# A nanobody against a bacterial peptidase, mutant by mutant

The surface this nanobody covers on its target, a bacterial peptidase, is largely helical and bordered by loops. It mixes acidic and basic side chains with exposed leucine and methionine.

Target sequence: MILSFRSRGLKRLHVKGDPRGLNPQHVAKIELILDMLDHARAPEDMNLAKLDFHKLTGENPPRWSVHINGNWCITFAFDGEDVVAVDYEDYH

Starting nanobody: QVQLQESGGGLVQAGGSLRLSCTVSGRTSRLGNLGWFRQAAGKGREFVAAMNSYSGTTYHTDSVKGRFTISKDSAKNTMYLQMNSLKPEDTAVYYCAHAFYLPDTGEILYLPNWGQGTQVTVSS

Computed backbone of the complex, before any changes:
């Protein structure tokens, strides 16, 4: 279950269904990724085809990334079976 | 943390109908994106139908299209599979799971937190 967000835009979308502050072309895929995170039990559950799931180097505590579109990703950490510090990031 | 429970299976004559239920419980009571899968004896698990809980869009495998209808009752945290015009080939253990349609590729993905399953047996 998602317990916290770094991104106010993702929190607003997840809690209120309000997409303000997000790229409109990403909203549908972001909603799916957030729903997956809300039901995942471990980081490896997000290792699904076409998401480019991977662990971020140099992060303590560990964080993972999944791909939205272009350079944009959703990043997250786990606290037990829960998901925390969910963010919306532009990677190059 | 989240539990899925299937019910509504049984023995039915060919041409008959059944309605399966998948109830979501645990720490989150949100229904989420759910789907039905089935496994016949000696075969792999195959996709049957899924629903995007946000858009209401549904997806069905070709062999059940027009015969099976997926629906939800969010107040009861329950997804249903209405199975009409049943055939002996529909005989299987039916499972629900969190299932996700990827619009980029048309693939159905699923999380590995299966329910116990419910047996459907269709006699000729």
């Amino acid at each position: 279950m998602i317990l916290s967000f770094r991104s106010r835009g993702l929190k607003r979308l997840h809690v209120k269904g309000d997409p303000r502050g997000l790229n409109p072309q990403h909203v549908a895929k972001i909603e799916l990724i957030l729903d997956m995170l809300d039901h995942a039990r471990a980081p490896e559950d997000m290792n699904l085809a076409k998401l480019d799931f991977h662990k971020l180097t140099g992060e303590n505590p560990p964080r993972w990334s999944v791909h939205i579109n272009g350079n944009w990703c959703i990043t997250f950490a786990f606290d037990g079976e829960d998901v925390v510090a969910v963010d919306y990031e532009d990677y190059h | 943390q989240v539990q899925l429970q299937e019910s509504g299976g049984g023995l039915v004559q060919a041409g008959g109908s059944l309605r399966l239920s998948c109830t979501v419980s645990g720490r989150t009571s949100r229904l989420g994106n759910l789907g039905w899968f089935r496994q016949a004896a000696g075969k792999g698990r195959e996709f049957v139908a899924a629903m995007n809980s946000y858009s209401g869009t549904t997806y069905h495998t070709d062999s059940v299209k027009g015969r099976f209808t997926i629906s939800k009752d969010s107040a009861k945290n329950t997804m249903y599979l209405q199975m009409n015009s049943l055939k002996p080939e529909d005989t299987a253990v039916y499972y629900c799971a969190h299932a996700f349609y990827l619009p980029d590729t048309g693939e159905i993905l699923y999380l590995p937190n299966w329910g116990q399953g419910t047996q459907v047996t269709v006699s000729s």

Residues are numbered sequentially along each chain, not by an antibody scheme. All structures and outcomes here come from computational prediction, with no laboratory measurement behind them. Each mutant is built on the running best and compared with it.

## 1. N113D

Asn113, in the binder's CDR3, only grazes the target's Arg41. Predicted affinity following N113D, with the starting design as reference, decreases. Aspartate might seem a natural partner for arginine, but it makes no lasting contact with the target. It may pay the cost of shedding water without earning a salt bridge. The starting design remains the running best.

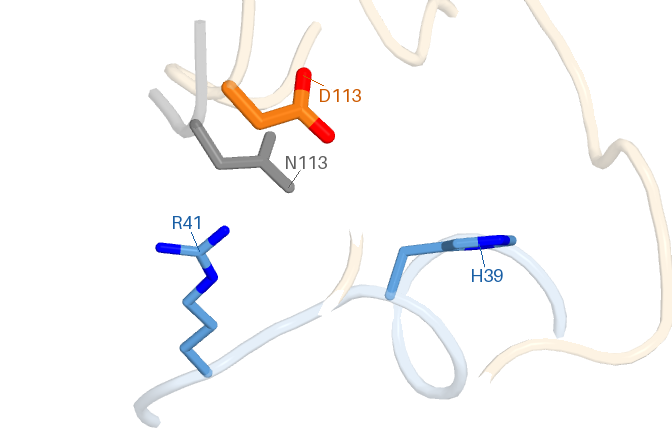
N113D beside the target's His39 and Arg41, with the old side chain gray, the new one orange and target residues blue. These views use one predicted model apiece and draw its polar contacts as dashes; only those that persist from model to model count as bonds in the text.

## 2. F100Y

Phe100, in CDR3, rests against the target's Asp35 and Met36. Our calculations indicate that F100Y strongly favors complex formation, and it is carried forward.

Tyr100 keeps both contacts, reaches the target's Leu32 and hydrogen bonds to Asp35. Elsewhere, the binder's Arg30 and Asn113 gain hydrogen bonds to the target's His39 and Arg41, respectively, while the binder's Asn33 gives up its side-chain bond to Asp35. Tyrosine probably suits this spot because its ring covers nonpolar surface while its hydroxyl can satisfy a carboxylate.

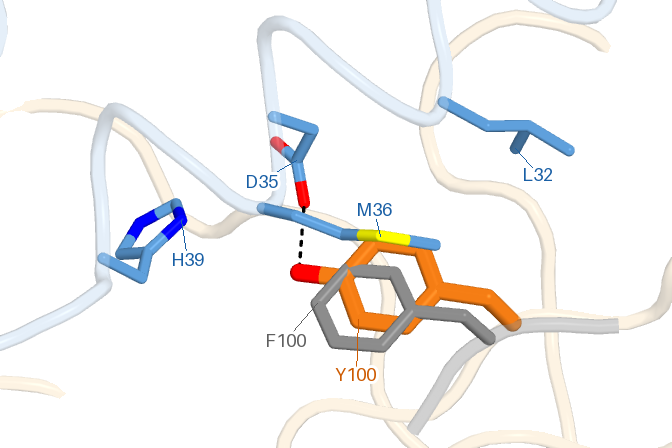
F100Y with the target's Leu32, Asp35, Met36 and His39.

## 3. L109Y

Leu109, in CDR3, lies against the target's Leu48. Predicted binding affinity following L109Y turns out lower, and the mutation is dropped. Tyrosine keeps that contact and adds the target's Lys50, but the binder's Arg30 loses its backbone hydrogen bond to the target's His39. The larger ring may nudge the binder out of its preferred seating.

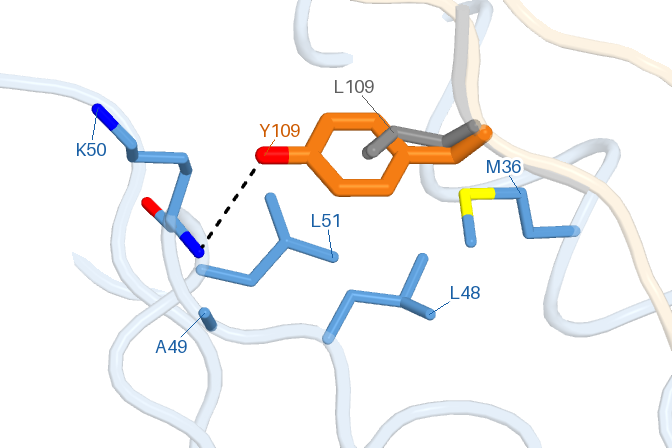
L109Y near the target's Leu48, Ala49, Lys50 and Leu51.

## 4. L109D

The same leucine, next to the target's Leu48, now becomes small and charged. No effect on affinity is expected from L109D, and the running best keeps leucine. Aspartate still touches Leu48. Together with the tyrosine result, this suggests that the position is more sensitive to added bulk than to lost hydrophobicity.

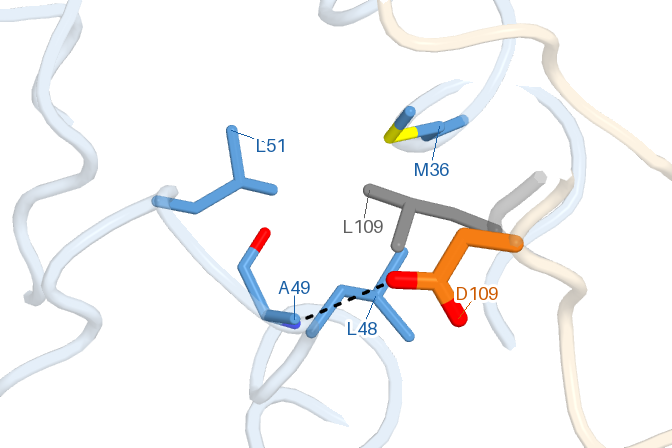
L109D near the target's Met36, Leu48, Ala49 and Leu51.

## 5. H98Y+P112T

In CDR3, His98 leans on the target's His39 and Pro112 on its Asp45. Modelled affinity following H98Y+P112T decreases relative to the running best, so neither is kept.

Tyr98 still meets His39, but Thr112 has no steady partner, and the binder's Val2 and Arg30 both lose contact with His39. A bulkier ring or a looser loop could be responsible, and the paired change cannot separate them.

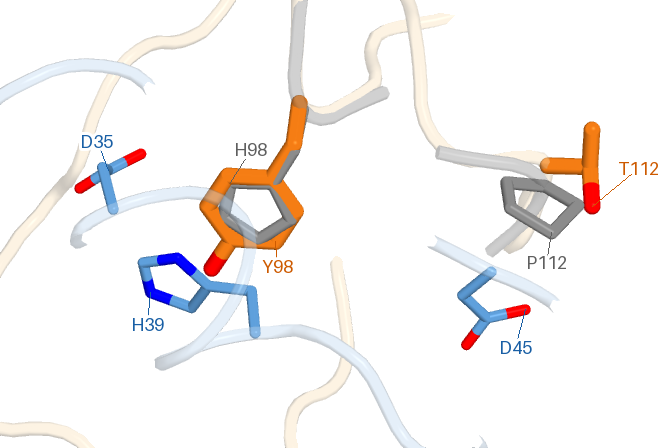
H98Y+P112T with the target's Asp35, His39 and Asp45.

## 6. R27Y+L102G

Arg27, in CDR1, forms a salt bridge with the target's Asp82, while Leu102, in CDR3, brushes the target's Leu32. The calculations indicate that R27Y+L102G strongly disfavors complex formation, and the pair is discarded.

The binder shifts on the target. Tyr27 lies against the target's Met1 with no salt bridge, Gly102 makes no stable contact, and Tyr100 loses its hold on the target's Asp35 and Met36. Removing a charged anchor, making CDR3 more flexible, or both could account for this.

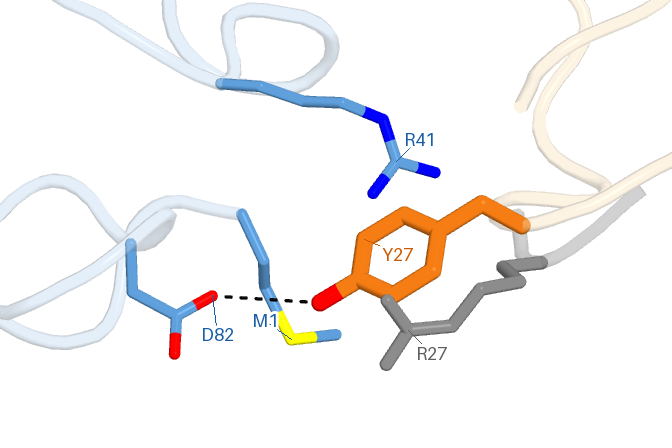
R27Y near the target's Met1, Arg41 and Asp82, with the old binder laid onto the new pose.

## 7. L31P

Leu31, in CDR1, has only marginal contact with the target's His39. Predicted binding affinity following L31P turns out higher, and proline joins Tyr100 in the running best.

Pro31 is just as peripheral, so its own contacts do not explain the gain. Elsewhere, the binder's Tyr54 and Thr105 settle against the target's Glu31 and Lys50, respectively. Proline restricts backbone motion and may hold CDR1 in a useful shape.

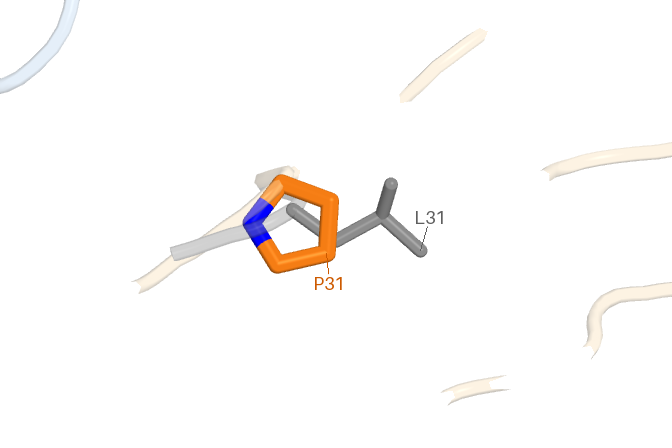
L31P, with no target residue close enough to be drawn.

## 8. P112R

Pro112 sits against the target's Asp45, and this time it changes alone. The predicted effect of P112R on affinity is strongly detrimental, so proline stays.

Arg112 does form a salt bridge with Asp45. However, the binder's Asp104 loses its bridge to the target's Lys29, and the binder's Val2 loses its backbone hydrogen bond to the target's Arg41. Both mutants lacking Pro112 fare worse, which suggests that its rigid ring helps position CDR3. An attractive charge pair has to be weighed against what it disturbs.

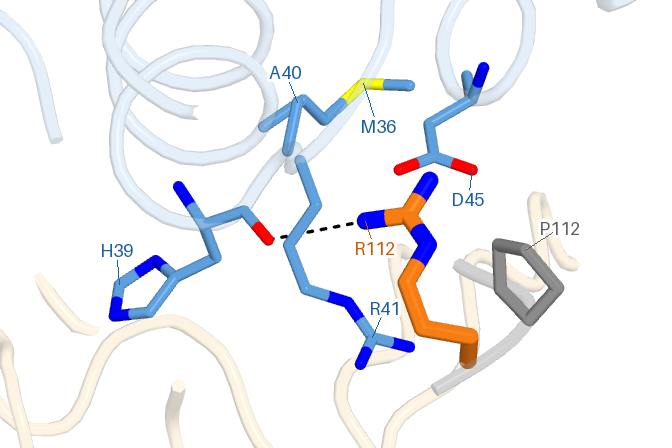
P112R with the target's His39, Arg41 and Asp45.

## 9. N52L

Asn52, in CDR2, just reaches the target's Leu32. Against the running best, computed affinity following N52L decreases, and asparagine is retained. Leu52 makes no closer contact with Leu32, so the hydrophobic pairing never develops. The contacts do not explain the loss, though asparagine may support the binder's own loop.

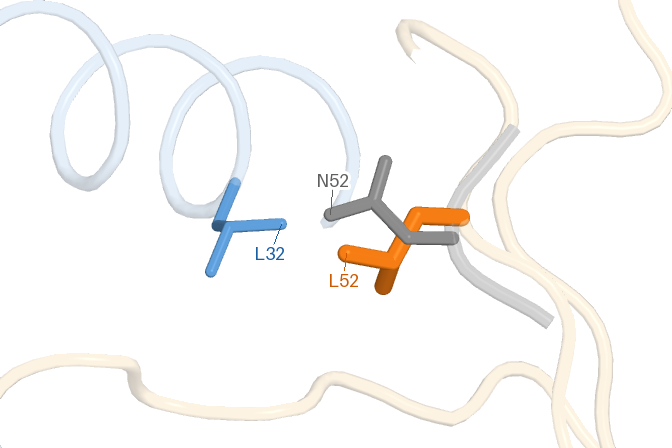
N52L beside the target's Leu32.

## 10. R27K

Arg27, the binder's salt-bridge partner for the target's Asp82, is exchanged for another basic residue. Our calculations indicate that R27K is about neutral toward complex formation, and the running best keeps arginine. Lysine preserves the bridge and also touches the target's Met1. Positive charge on a long side chain appears to be enough here.

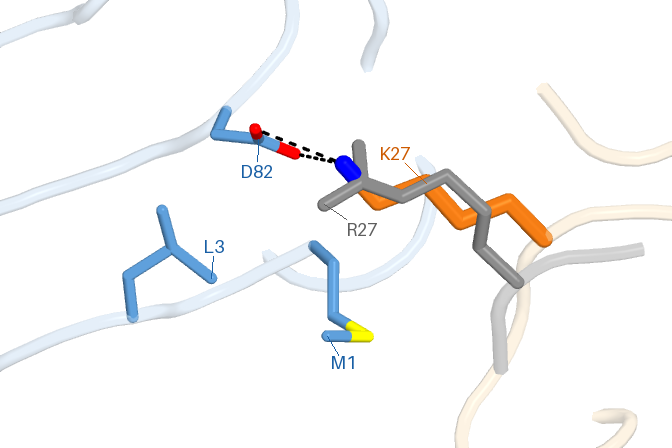
R27K with the target's Met1, Leu3 and Asp82.

## 11. L102F

Leu102, in CDR3, lightly touches the target's Leu32, Ala49 and Lys50. Predicted binding affinity following L102F turns out essentially unchanged, so leucine remains. The ring nestles against the target's Lys29, Leu32 and Ile33, while the binder's Thr105 comes away from Lys50. The gain and the loss may simply cancel.

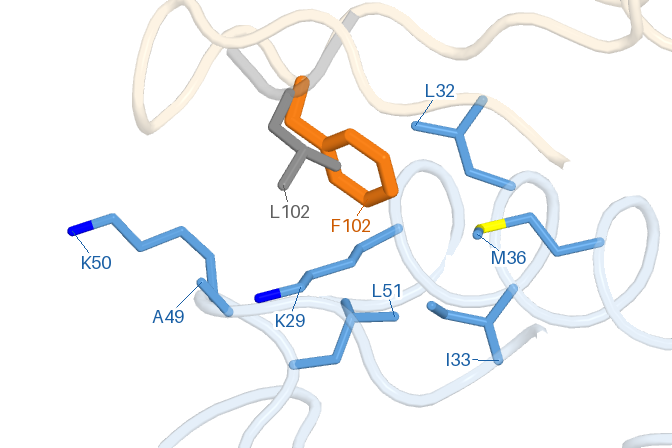
L102F among the target's Lys29, Leu32, Ile33 and Lys50.

## 12. Y100T+Y110S

In CDR3, Tyr100 contacts the target's Leu32, Asp35 and Met36 and hydrogen bonds to Asp35, whereas Tyr110 only skims the target's Leu48. The expected effect of Y100T+Y110S on affinity is severely detrimental, and both tyrosines stay.

Thr100 still touches Leu32 and Met36 but loses Asp35, and Ser110 remains marginal. Threonine's hydroxyl probably lacks the reach of tyrosine's. That makes position 100 the likelier cause, although Tyr110 could matter to the loop's structure.

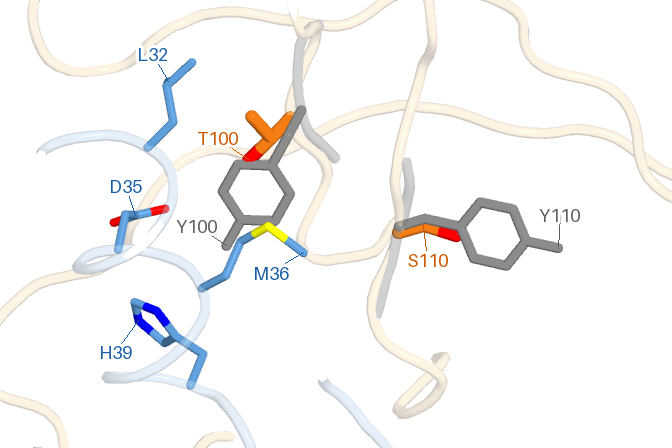
Y100T+Y110S with the target's Leu32, Asp35, Met36 and His39.

## 13. T28D

Thr28, in CDR1, makes glancing contact with the target's Met1 and His39. Predicted affinity following T28D decreases from that of the running best, and the mutation is set aside.

Asp28 only grazes Met1, and in CDR3 the binder's Asp104 and Thr105 lose the target's Lys29 and Lys50, respectively. Repulsion from the target's nearby Asp38 is one possible cause, though the link to those distant losses is unclear.

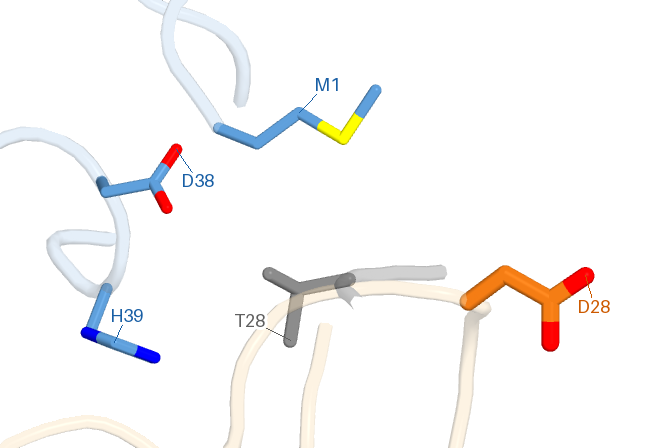
T28D near the target's Met1, Asp38 and His39.

## 14. N33S

Asn33, in CDR1, rests against the target's Asp35 and hydrogen bonds to it through the backbone. The calculations indicate that N33S disfavors complex formation, so it is not kept.

Ser33 retains the backbone bond, and both its side chain and the binder's Ser53 gain hydrogen bonds to Asp35. Yet the binder's Tyr100 loses its bond to that aspartate, and the binder's Asp104 loses its bridge to the target's Lys29. The serines may compete with tyrosine for the carboxylate, displacing a more valuable partner.

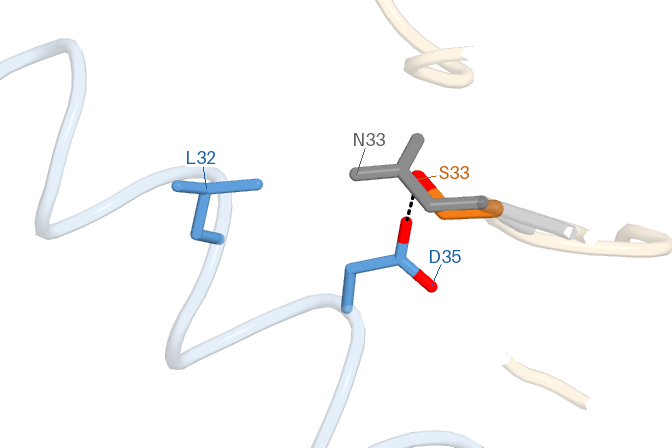
N33S with the target's Leu32 and Asp35.

## 15. Y101R+T105S

In CDR3, Tyr101 brushes the target's Leu32, and Thr105 lies against its Lys50. Predicted binding affinity following Y101R+T105S turns out higher, and both mutations enter the running best.

Neither new side chain makes more than slight contact. Their neighbors gain instead: the binder's Leu102 now meets Lys50, and its Pro103 meets the target's Ala28 and Lys29. The loop seems to settle more closely onto the target, but neither mutation can be credited alone.

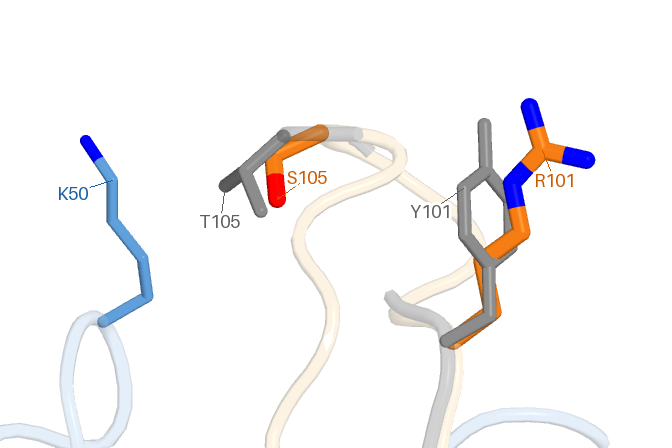
Y101R+T105S with the target's Lys50.

## 16. L111V

Leu111, in CDR3, fits against the target's Met36, His39 and Asp45. The modelled effect of L111V on affinity is strongly detrimental, and leucine is retained.

Valine keeps Met36 and Asp45 but no longer reaches His39, and the binder's Leu109 loses contact with the target's Ala49. One carbon shorter and branched nearer the backbone, valine probably underfills this site. Even a chemically conservative swap can be costly where the fit is close.

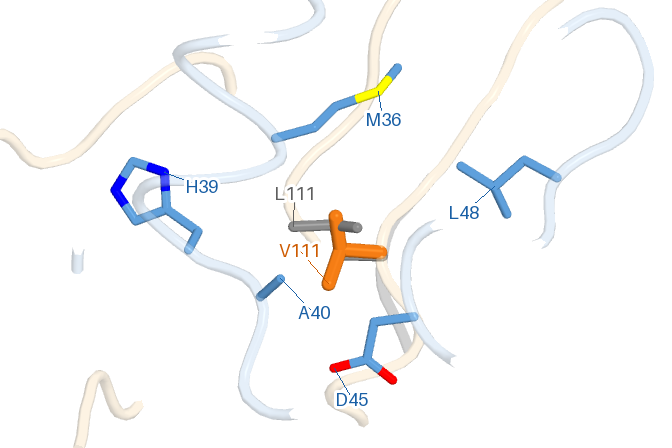
L111V among the target's Met36, His39, Asp45 and Leu48.

## 17. Y100E+S105V

In CDR3, Tyr100 covers the target's Leu32 and Met36 and hydrogen bonds to its Asp35, while Ser105 only skims its Lys50. Predicted affinity following Y100E+S105V decreases sharply relative to the running best, and the pair is rejected.

The prediction gives no reliable placement for this mutant, so no contacts can be read from it. Glutamate would remove the ring and bring negative charge close to Asp35, a plausible cause, but valine may also contribute.

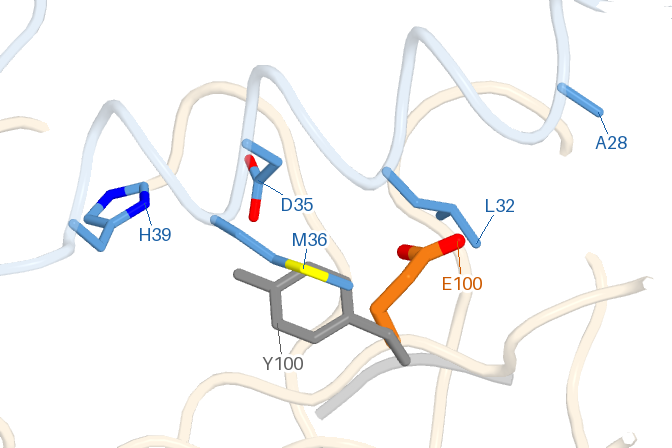
Y100E near the target's Leu32, Asp35 and Met36, with the mutant laid onto the earlier design's pose.

## The overall best

The best design is mutant 15, which carries L31P+F100Y+Y101R+T105S. It is predicted to bind far better than the start, and its interface is modelled with confidence.

Final nanobody: QVQLQESGGGLVQAGGSLRLSCTVSGRTSRPGNLGWFRQAAGKGREFVAAMNSYSGTTYHTDSVKGRFTISKDSAKNTMYLQMNSLKPEDTAVYYCAHAYRLPDSGEILYLPNWGQGTQVTVSS

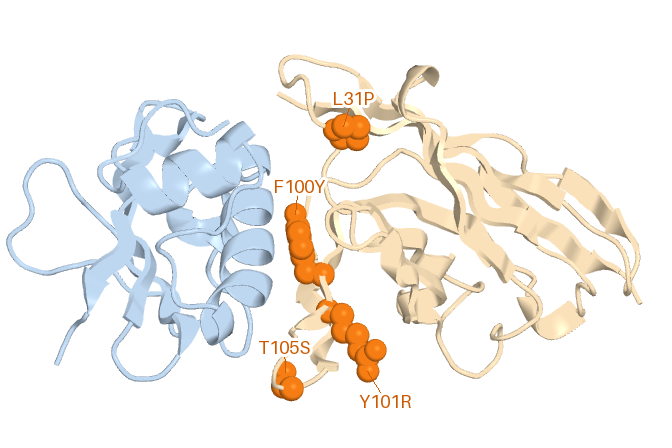
The whole final complex, with the target pale blue, the binder pale orange and the side chains that differ from the start as orange spheres.

## What this target wants from a binder

The predictions favor a binder centered on the target's Leu32, Asp35, Met36 and His39. Tyrosine at binder position 100 supplies both a ring and a hydrogen bond to Asp35, with Asn33 preferred over serine alongside it. Position 111 calls for leucine's reach to span the target's Met36, His39 and Asp45.

Around this center, the models favor arginine or lysine at position 27, facing the target's Asp82, and the binder's Asp104 pairs with the target's Lys29. Proline is preferred at 31 and 112, probably for loop shape, and Arg101 and Ser105 are favored as a pair. Position 102 accepts leucine or phenylalanine, and 109 accepts leucine or aspartate.

The predictions argue against tyrosine at 109, valine at 111, leucine at 52 and aspartate at 28 or 113. Both double mutants that remove Tyr100 also fare very poorly. Above all, they discourage adding a salt bridge or hydrogen bond at the expense of contacts already in place.